Side-chain swaps in a minibinder against a DUF6292 protein

The target was a DUF6292 domain-containing protein from Pseudonocardiaceae.

Target sequence: MYLEYEDAQARGLRRYVRLVTEALGLGGTAYFVQIDPPPANAYLALERRLPEFPDRDAALLWSEDTGWSLVVESHCGEDLIVLAYLGADVLPAPRVVARFAADLCDGVAAGVLEPPVWDPVDVRERLAAYSAPALAG

Starting minibinder sequence: SRMAKALEVVRRLLKRQKRETGGDFVLSIEIDGRSLRVYMNEKEFNRAFDAAKEYLERHPERRFESVDDLMAVVVEELLQ

This is the structural model for those sequences.
């Protein structure tokens, strides 16, 4: 195995996802981010479950291709099943993501059933804007 | 535990992604305040995730904010 420094896009995604976990009120949440290989993506475990699936853990997924989605785990844990996509914006404000998740956990209809499509180049530039100041190299 | 479950979910997500893209396994972690990409072949990937599971079993009191933080500890140990 070998290591490389991450660029501003990777640091930006990590910071953006951390802000989303804070908006969700998730202390000690188990989250994961990945910038490479494309598509860039993230997973956030939720502490709440949906009323329609009380026996399944729920999570948020993010992809640079489709934005945020709410998913449930299959009974065996082999698959994540998409219940809804947030839609509208691939990188919405963290509180918008938190509202999407809260609505679905409260049994309120939110989001869309069809995956949206985004321009990946524009997404990567927006991710870089979330980064901490670049490390002097 | 919640972290142990998240670890297995992430392992499956990365395996699916590898099948779809054909690239290396890649983790984004932080070591010594530096953000790093870790590239692994399948053997190294399995070893790292098995080691992470064993770490959680050995340290049930340890709390991690993210799977990335757990993997950083494990990767650092494997590189020694």
């Amino acid at each position: 195995m070998y290591l490389e420094y991450e660029d501003a896009q990777a640091r930006g995604l990590r910071r953006y996802v951390r802000l989303v976990t804070e908006a969700l009120g998730l202390g000690g949440t188990a989250y994961f981010v990945q910038i490479d290989p494309p598509p860039a993506n993230a997973y956030l475990a939720l502490e709440r479950r949906l009323p329609e699936f009380p026996d399944r853990d729920a999570a948020l997924l993010w992809s640079e291709d489709t934005g945020w989605s709410l998913v449930v785990e299959s009974h065996c844990g082999e698959d994540l099943i998409v219940l809804a996509y947030l839609g509208a914006d691939v990188l919405p404000a963290p509180r918008v993501v938190a509202r999407f998740a809260a609505d679905l956990c409260d049994g309120v209809a939110a989001g869309v059933l069809e995956p949206p499509v985004w321009d990946p180049v524009d997404v990567r530039e927006r991710l870089a804007a979330y980064s901490a100041p670049a490390l002097a190299g | 535990s919640r972290m142990a479950k998240a670890l297995e979910v992430v392992r499956r997500l990365l395996k699916r992604q590898k099948r779809e893209t054909g690239g290396d396994f890649v983790l984004s972690i932080e070591i010594d305040g530096r953000s790093l990409r870790v590239y692994m072949n399948e053997k190294e990937f399995n070893r790292a995730f098995d080691a992470a599971k064993e770490y959680l079993e050995r340290h049930p009191e340890r709390r991690f904010e993210s799977v990335d933080d757990l993997m950083a500890v494990v990767v650092e140990e494997l590189l020694q």

All structures and binding outcomes described here were predicted by computer rather than measured.

The first step made two swaps in the binder's first helix, Arg2Val and Gln17Trp, and computed binding went down. Val2 still lay against target Glu47, but Trp17 gave up the glutamine's hydrogen bonds to target Gln34 and the Pro37 backbone, resting on Pro39 instead. Those lost bonds were a plausible cause, although the paired swaps left the blame uncertain. The starting design remained the baseline.

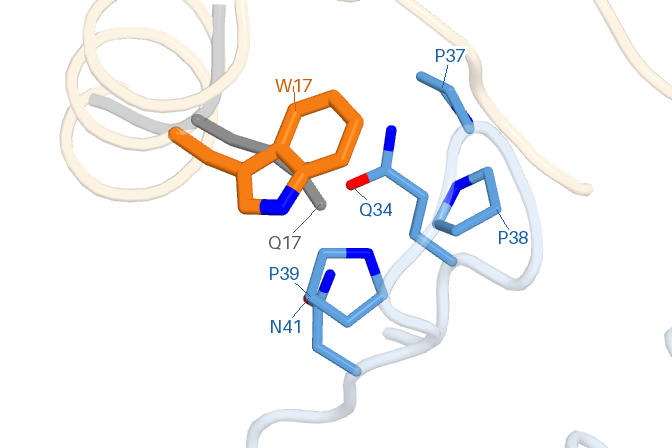
Gln17Trp near target Gln34, Pro37 and Pro39, with the old side chain in gray, the new one in orange and target residues in blue. In every panel, a dashed line is a polar contact in that particular model; a bond that most other predictions lack is treated as absent in the text.

Arg2Gln, tried alone, left computed binding about the same. The glutamine traded contact with target Glu47 for contact with Ala45 and a hydrogen bond to the Leu46 backbone. This end of the helix seemed to accept either arrangement, and the swap was not kept.

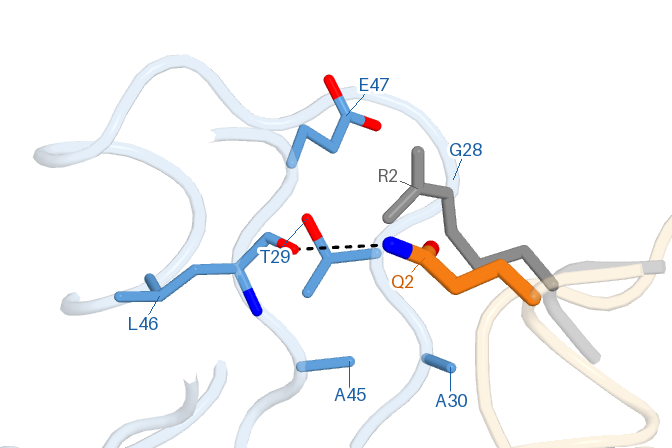
Arg2Gln beside target Ala45, Leu46 and Glu47.

Ala6Tyr, a turn along the same helix, was expected to hurt. The alanine had only grazed target Ala30 and Tyr43, whereas the tyrosine pressed against Thr29, Ala30 and Ala45 and hydrogen-bonded to Glu47. However, binder Arg2, Met3 and Lys5 all lost packing, suggesting that the ring made room at its neighbors' expense. Alanine stayed.

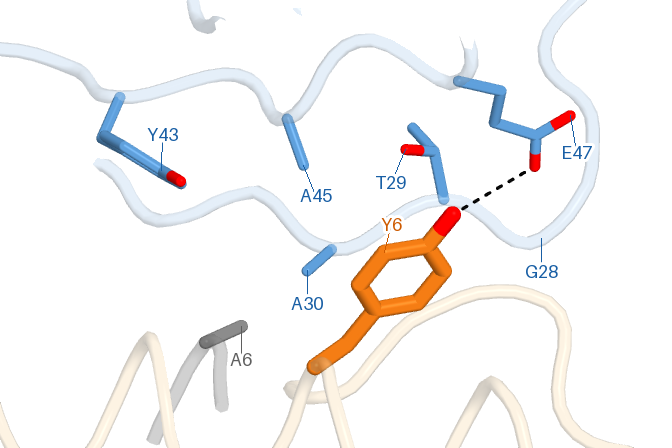
Ala6Tyr among target Thr29, Ala30, Ala45 and Glu47.

With Gly23Leu, in the loop after the first helix, computed binding went up. Glycine had made no lasting contact, while leucine reached target Pro37. A proline ring offers a small nonpolar surface, and covering it with an aliphatic side chain probably supplied the gain. Binder Val67 also picked up contact with target Phe32. This design became the baseline.

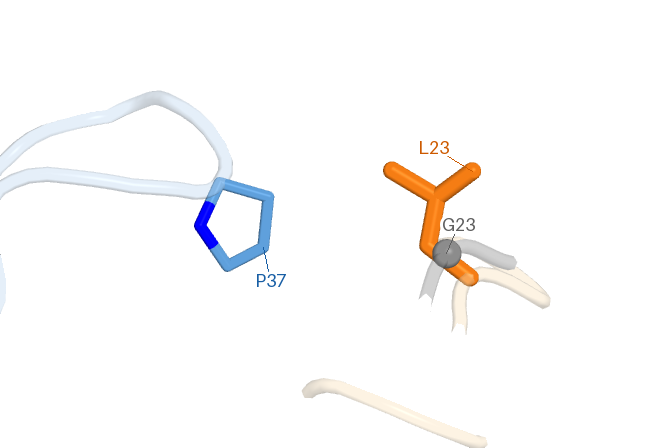
Gly23Leu next to target Pro37.

Arg37Asn, in the binder's second strand, sent computed binding sharply down. The backbone hydrogen bond to target Glu4 survived, but the short, neutral asparagine could not replace the arginine's salt bridges to target Glu6 and Asp36. Binder Ser35 also lost its side-chain hydrogen bond to that same Glu6. Strand pairing alone appeared insufficient at this acidic patch, and arginine was retained.

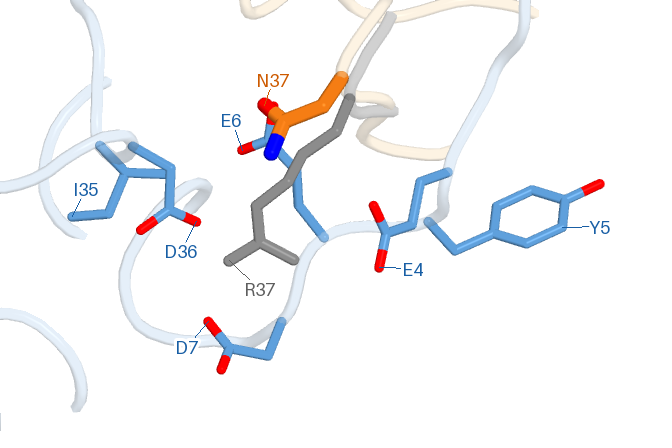
Arg37Asn facing target Glu4, Glu6 and Asp36.

The next step combined Ser28Trp in the first strand with Tyr39Met in the second, and computed binding fell. Trp28 spread over target Asp7, Ala10, Ile35 and Asp36 but lacked the serine's hydrogen bond to Glu6. Met39 merely brushed target Met1, abandoning the tyrosine's packing and hydrogen bonds with Tyr2 and Glu4. Either loss could have mattered, and both swaps were dropped.

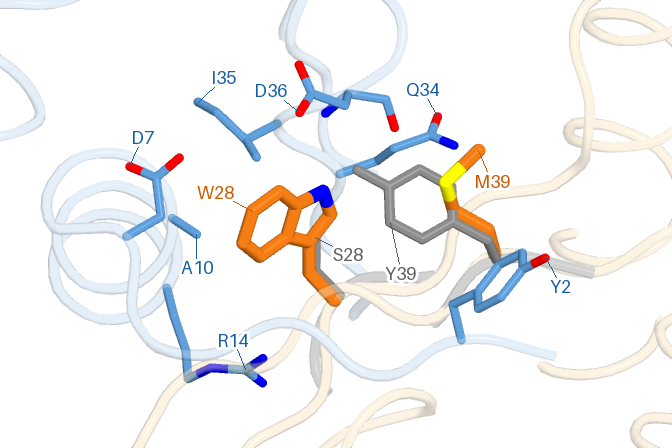
Ser28Trp and Tyr39Met with target Tyr2, Asp7, Ala10, Ile35 and Asp36.

Val9Ile in the first helix, together with Ser28Tyr, was expected to hurt badly. Ile9 kept contact with target Tyr43 and added Glu73. Tyr28 exchanged the bond to target Glu6 for one to the Asp36 backbone and leaned on Ala10, Gln34 and Ile35. Nearby, binder Val26 lost its hold on target Gln34 and Pro37, so the ring may have displaced the strand. Neither swap was kept.

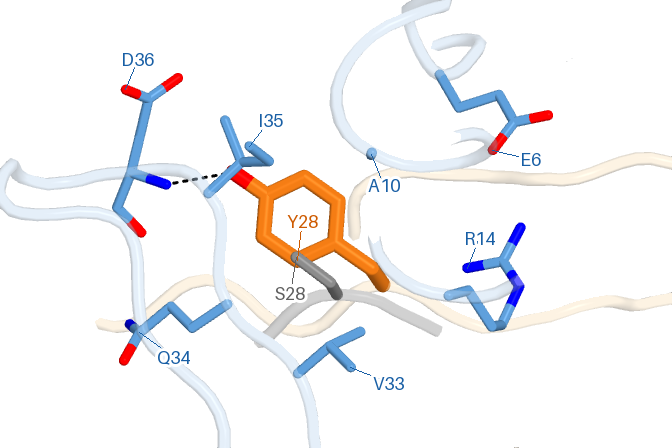
Ser28Tyr near target Glu6, Ala10, Gln34, Ile35 and Asp36.

Ser35Val and Arg37Tyr, both in the second strand, lowered computed binding. Val35 lost the serine's hydrogen bonds to target Glu6 and Arg14, including the backbone pairing. Tyr37 found a hydrogen bond to target Asp7 but forfeited the salt bridges to Glu6 and Asp36 and the backbone pairing with Glu4. The paired strands seemed to have partly separated, and the baseline stood.

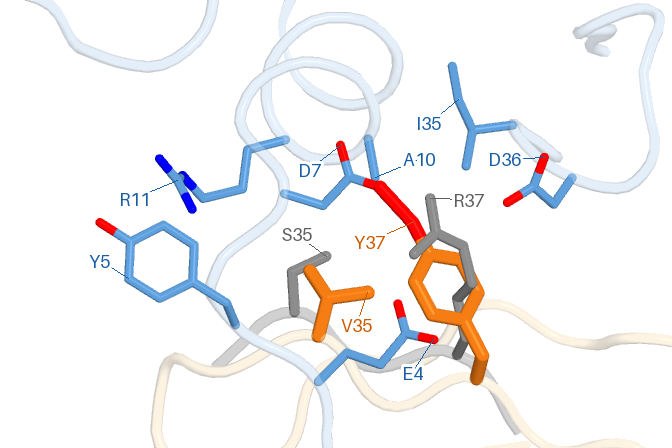
Ser35Val and Arg37Tyr alongside target Glu4, Asp7, Ala10 and Asp36.

When Ser28Ala and Tyr39Phe each removed a hydroxyl group, computed binding went down. Their backbone bonds and the ring's packing persisted, but the side-chain hydrogen bonds to target Glu6 and Glu4, respectively, disappeared, as did those made by binder Ser35. This pointed to a role for polar contacts without showing which mattered most. The pair was discarded.

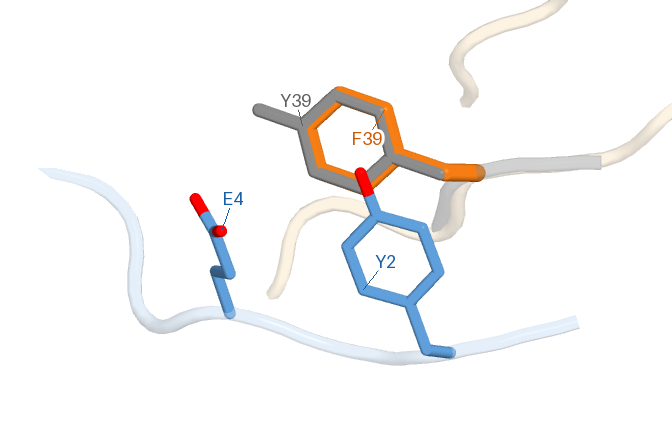
Tyr39Phe against target Tyr2 and Glu4.

Pairing Val9Ile with Val10Ala in the first helix was expected to hurt. The new residues still touched target Tyr43 and Phe32, respectively, yet binder Leu13 lost contact with the former and binder Leu27 with the latter. Redistributing bulk may have loosened the fit around these aromatic rings. Both valines stayed.

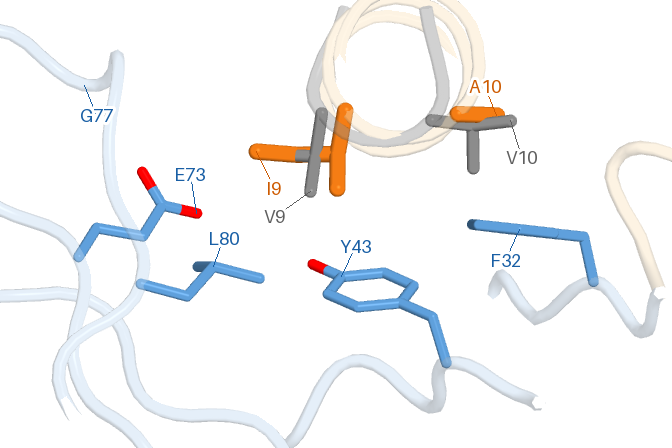
Val9Ile and Val10Ala by target Phe32 and Tyr43.

Ala51Leu in the second helix came with Asp68Asn in the third, and computed binding went up substantially. Position 51 had no stable target contact before or after, and Asn68, like the aspartate, lay against target Phe32 and hydrogen-bonded to the Val33 backbone. These contacts did not explain the gain. Elsewhere, binder Glu30 formed a salt bridge with target Arg14, and binder Leu78 reached target Met1. Better internal packing or removal of a partly buried charge might have contributed, but neither swap was tested alone. Both entered the baseline.

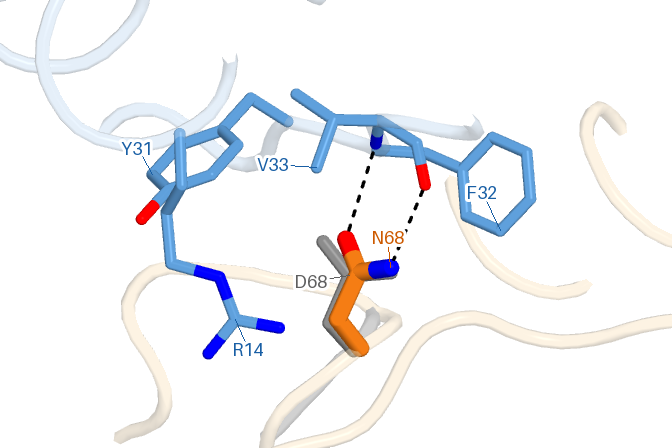
Asp68Asn near target Arg14, Phe32 and Val33.

Lys5Arg with Val9Arg, in the first helix, left computed binding essentially level. Arg5 formed a salt bridge with target Glu47 in place of those with Asp57 and Glu73, while Arg9 added hydrogen bonds to target Tyr43 and the backbones of Leu46 and Ala58. Binder Met3, Arg12 and Leu13 lost contacts, perhaps offsetting the additions. The baseline was unchanged.

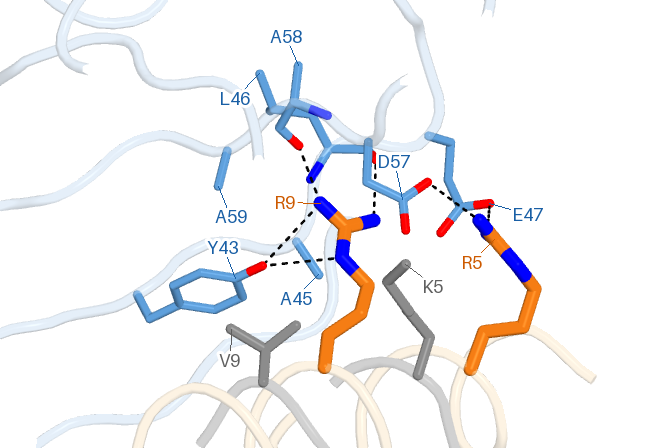
Lys5Arg and Val9Arg among target Tyr43, Leu46, Glu47, Asp57 and Ala58.

Met3Val in the first helix and Tyr39Arg in the second strand made little difference to computed binding. Val3 only skimmed target Ala30, where the methionine had packed. Arg39 preserved the backbone pairing with target Tyr2 and replaced the hydrogen bond to Glu4 with a salt bridge. A ring thus seemed dispensable here if those partners stayed engaged. The swaps were not adopted.

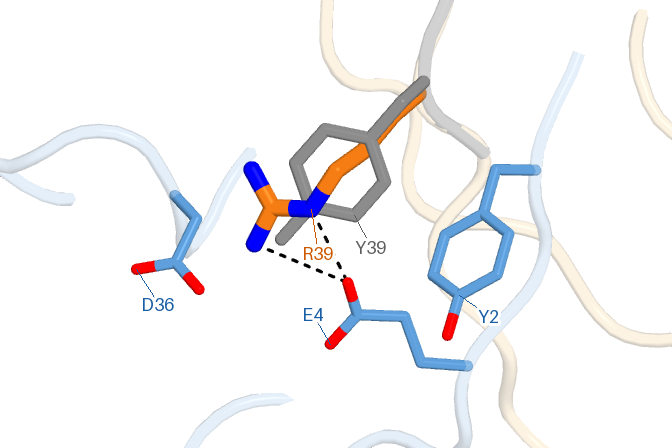
Tyr39Arg with target Tyr2, Glu4 and Asp36.

After Arg16Asn in the first helix and Leu36Arg in the second strand, computed binding held roughly steady. Asn16 lost the salt bridge to target Asp79, while Arg36 lay along target Leu3 and Tyr5 as the leucine had. Apparently not every salt bridge was essential, though compensation between the swaps remained possible. Neither was carried forward.

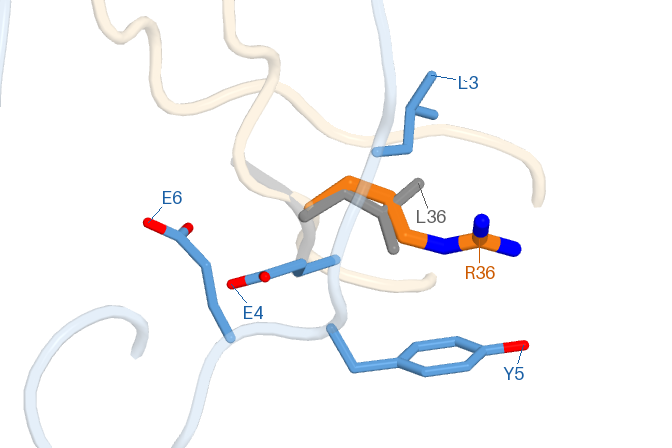
Leu36Arg beside target Leu3 and Tyr5.

Leu36Lys on its own was expected neither to help nor to hurt. Lysine maintained the contacts with target Leu3 and Tyr5 and also touched Glu4. Its hydrocarbon stem, like arginine's, could probably stand in for leucine on this surface. The baseline kept leucine.

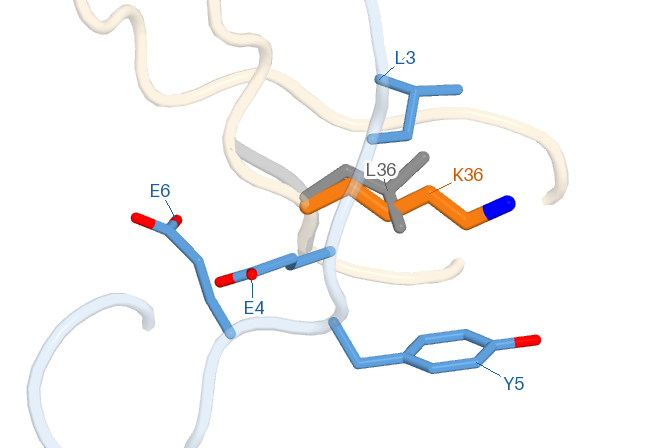
Leu36Lys along target Leu3, Glu4 and Tyr5.

Val26Arg, in the first strand, scarcely moved computed binding. Arginine retained the backbone bond to target Gln34 and the contact with Pro37, and added a salt bridge to Asp36. The new attraction may only have repaid the cost of ordering a flexible, well-hydrated side chain. The swap was set aside.

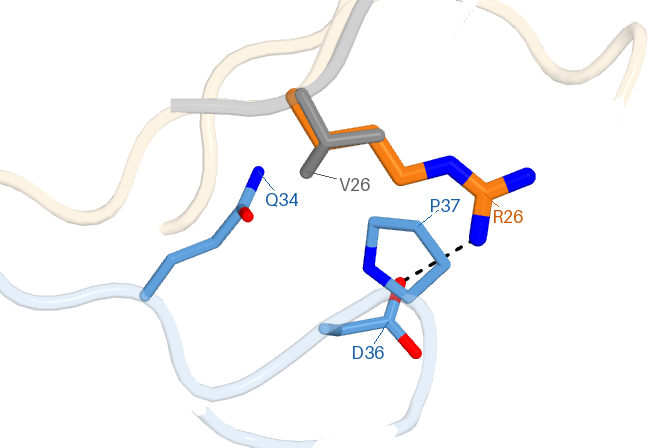
Val26Arg near target Gln34, Asp36 and Pro37.

With Glu44Ile in the second helix, computed binding stayed about where it was. Isoleucine still packed against target Met1 but could not hydrogen-bond to its backbone as the glutamate had. That bond at the chain's end was perhaps worth little, or was balanced by nonpolar contact. Glutamate remained.

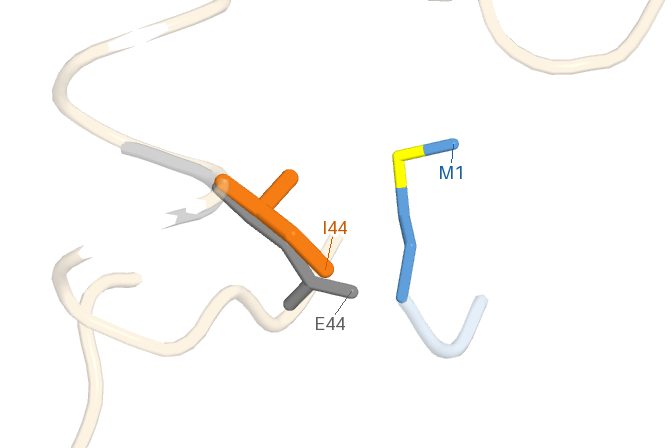
Glu44Ile next to target Met1.

Leu79Tyr, in the third helix, had no appreciable effect on computed binding. Both side chains rested on target Met1 and Leu3, suggesting that this site had room for a ring but gained nothing from it. The swap was not kept.

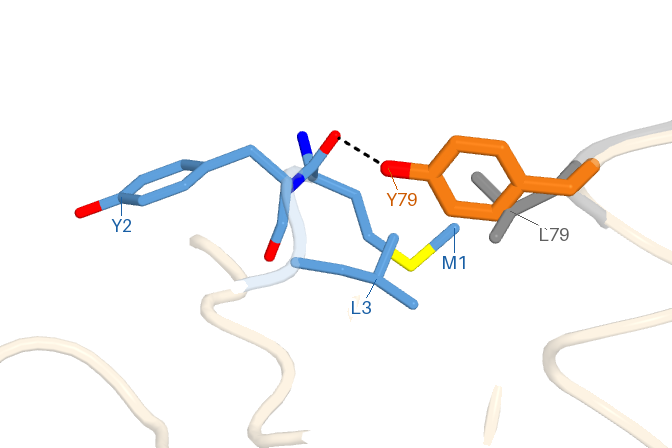
Leu79Tyr by target Met1, Tyr2 and Leu3.

Ala6Arg in the first helix, combined with Asp69Arg in the third, was expected to hurt. Like the earlier tyrosine, Arg6 pressed onto target Thr29, Ala30 and Ala45 while binder Arg2 lost contacts. The charge reversal at position 69 removed a salt bridge to target Arg14, and binder Glu30 lost its bridge to that residue too. Crowding and charge mismatch were both plausible causes, and the pair was rejected.

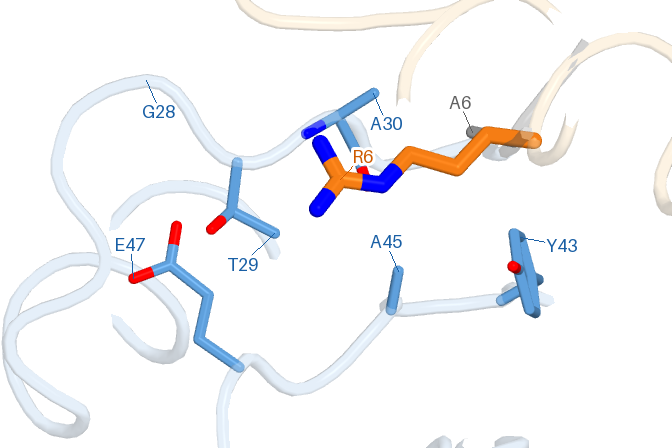
Ala6Arg among target Thr29, Ala30 and Ala45.

The best design carried Gly23Leu, Ala51Leu and Asp68Asn, and its computed binding was far above that of the start, with a confidently predicted interface.

Final sequence: SRMAKALEVVRRLLKRQKRETGLDFVLSIEIDGRSLRVYMNEKEFNRAFDLAKEYLERHPERRFESVNDLMAVVVEELLQ

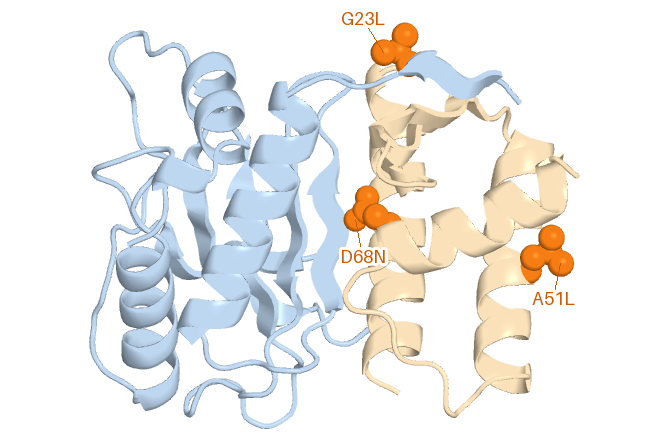
The whole final complex, with the target in pale blue, the binder in pale orange and the side chains that differ from the start as orange spheres.

Overall, the predictions favored a binder whose second strand paired, through positions 35, 37 and 39, with the backbone of target Glu6, Glu4 and Tyr2. The clearest side-chain preference was for arginine at binder position 37, bridging target Glu6 and Asp36. Paired swaps also suggested keeping small hydroxyl groups at binder positions 28 and 35, a hydrogen-bond donor reaching target Glu4 from position 39, glutamine at 17, and an acidic residue at 69 facing target Arg14.

Around these polar contacts, the predictions favored snug nonpolar packing, with binder Leu23 on target Pro37 and binder Val9, Val10, Leu13 and Leu27 around target Tyr43 and Phe32. Binder Leu51 and Asn68 were favored as a pair, while positions 2, 26, 36, 44 and 79 tolerated the single swaps tried. The changes to avoid, on this computed evidence, were bulk at binder position 6 and probably 28, and the removal of partners for target Glu4, Glu6 and Asp36. Larger side chains that gained contacts while their neighbors lost them generally brought no predicted benefit.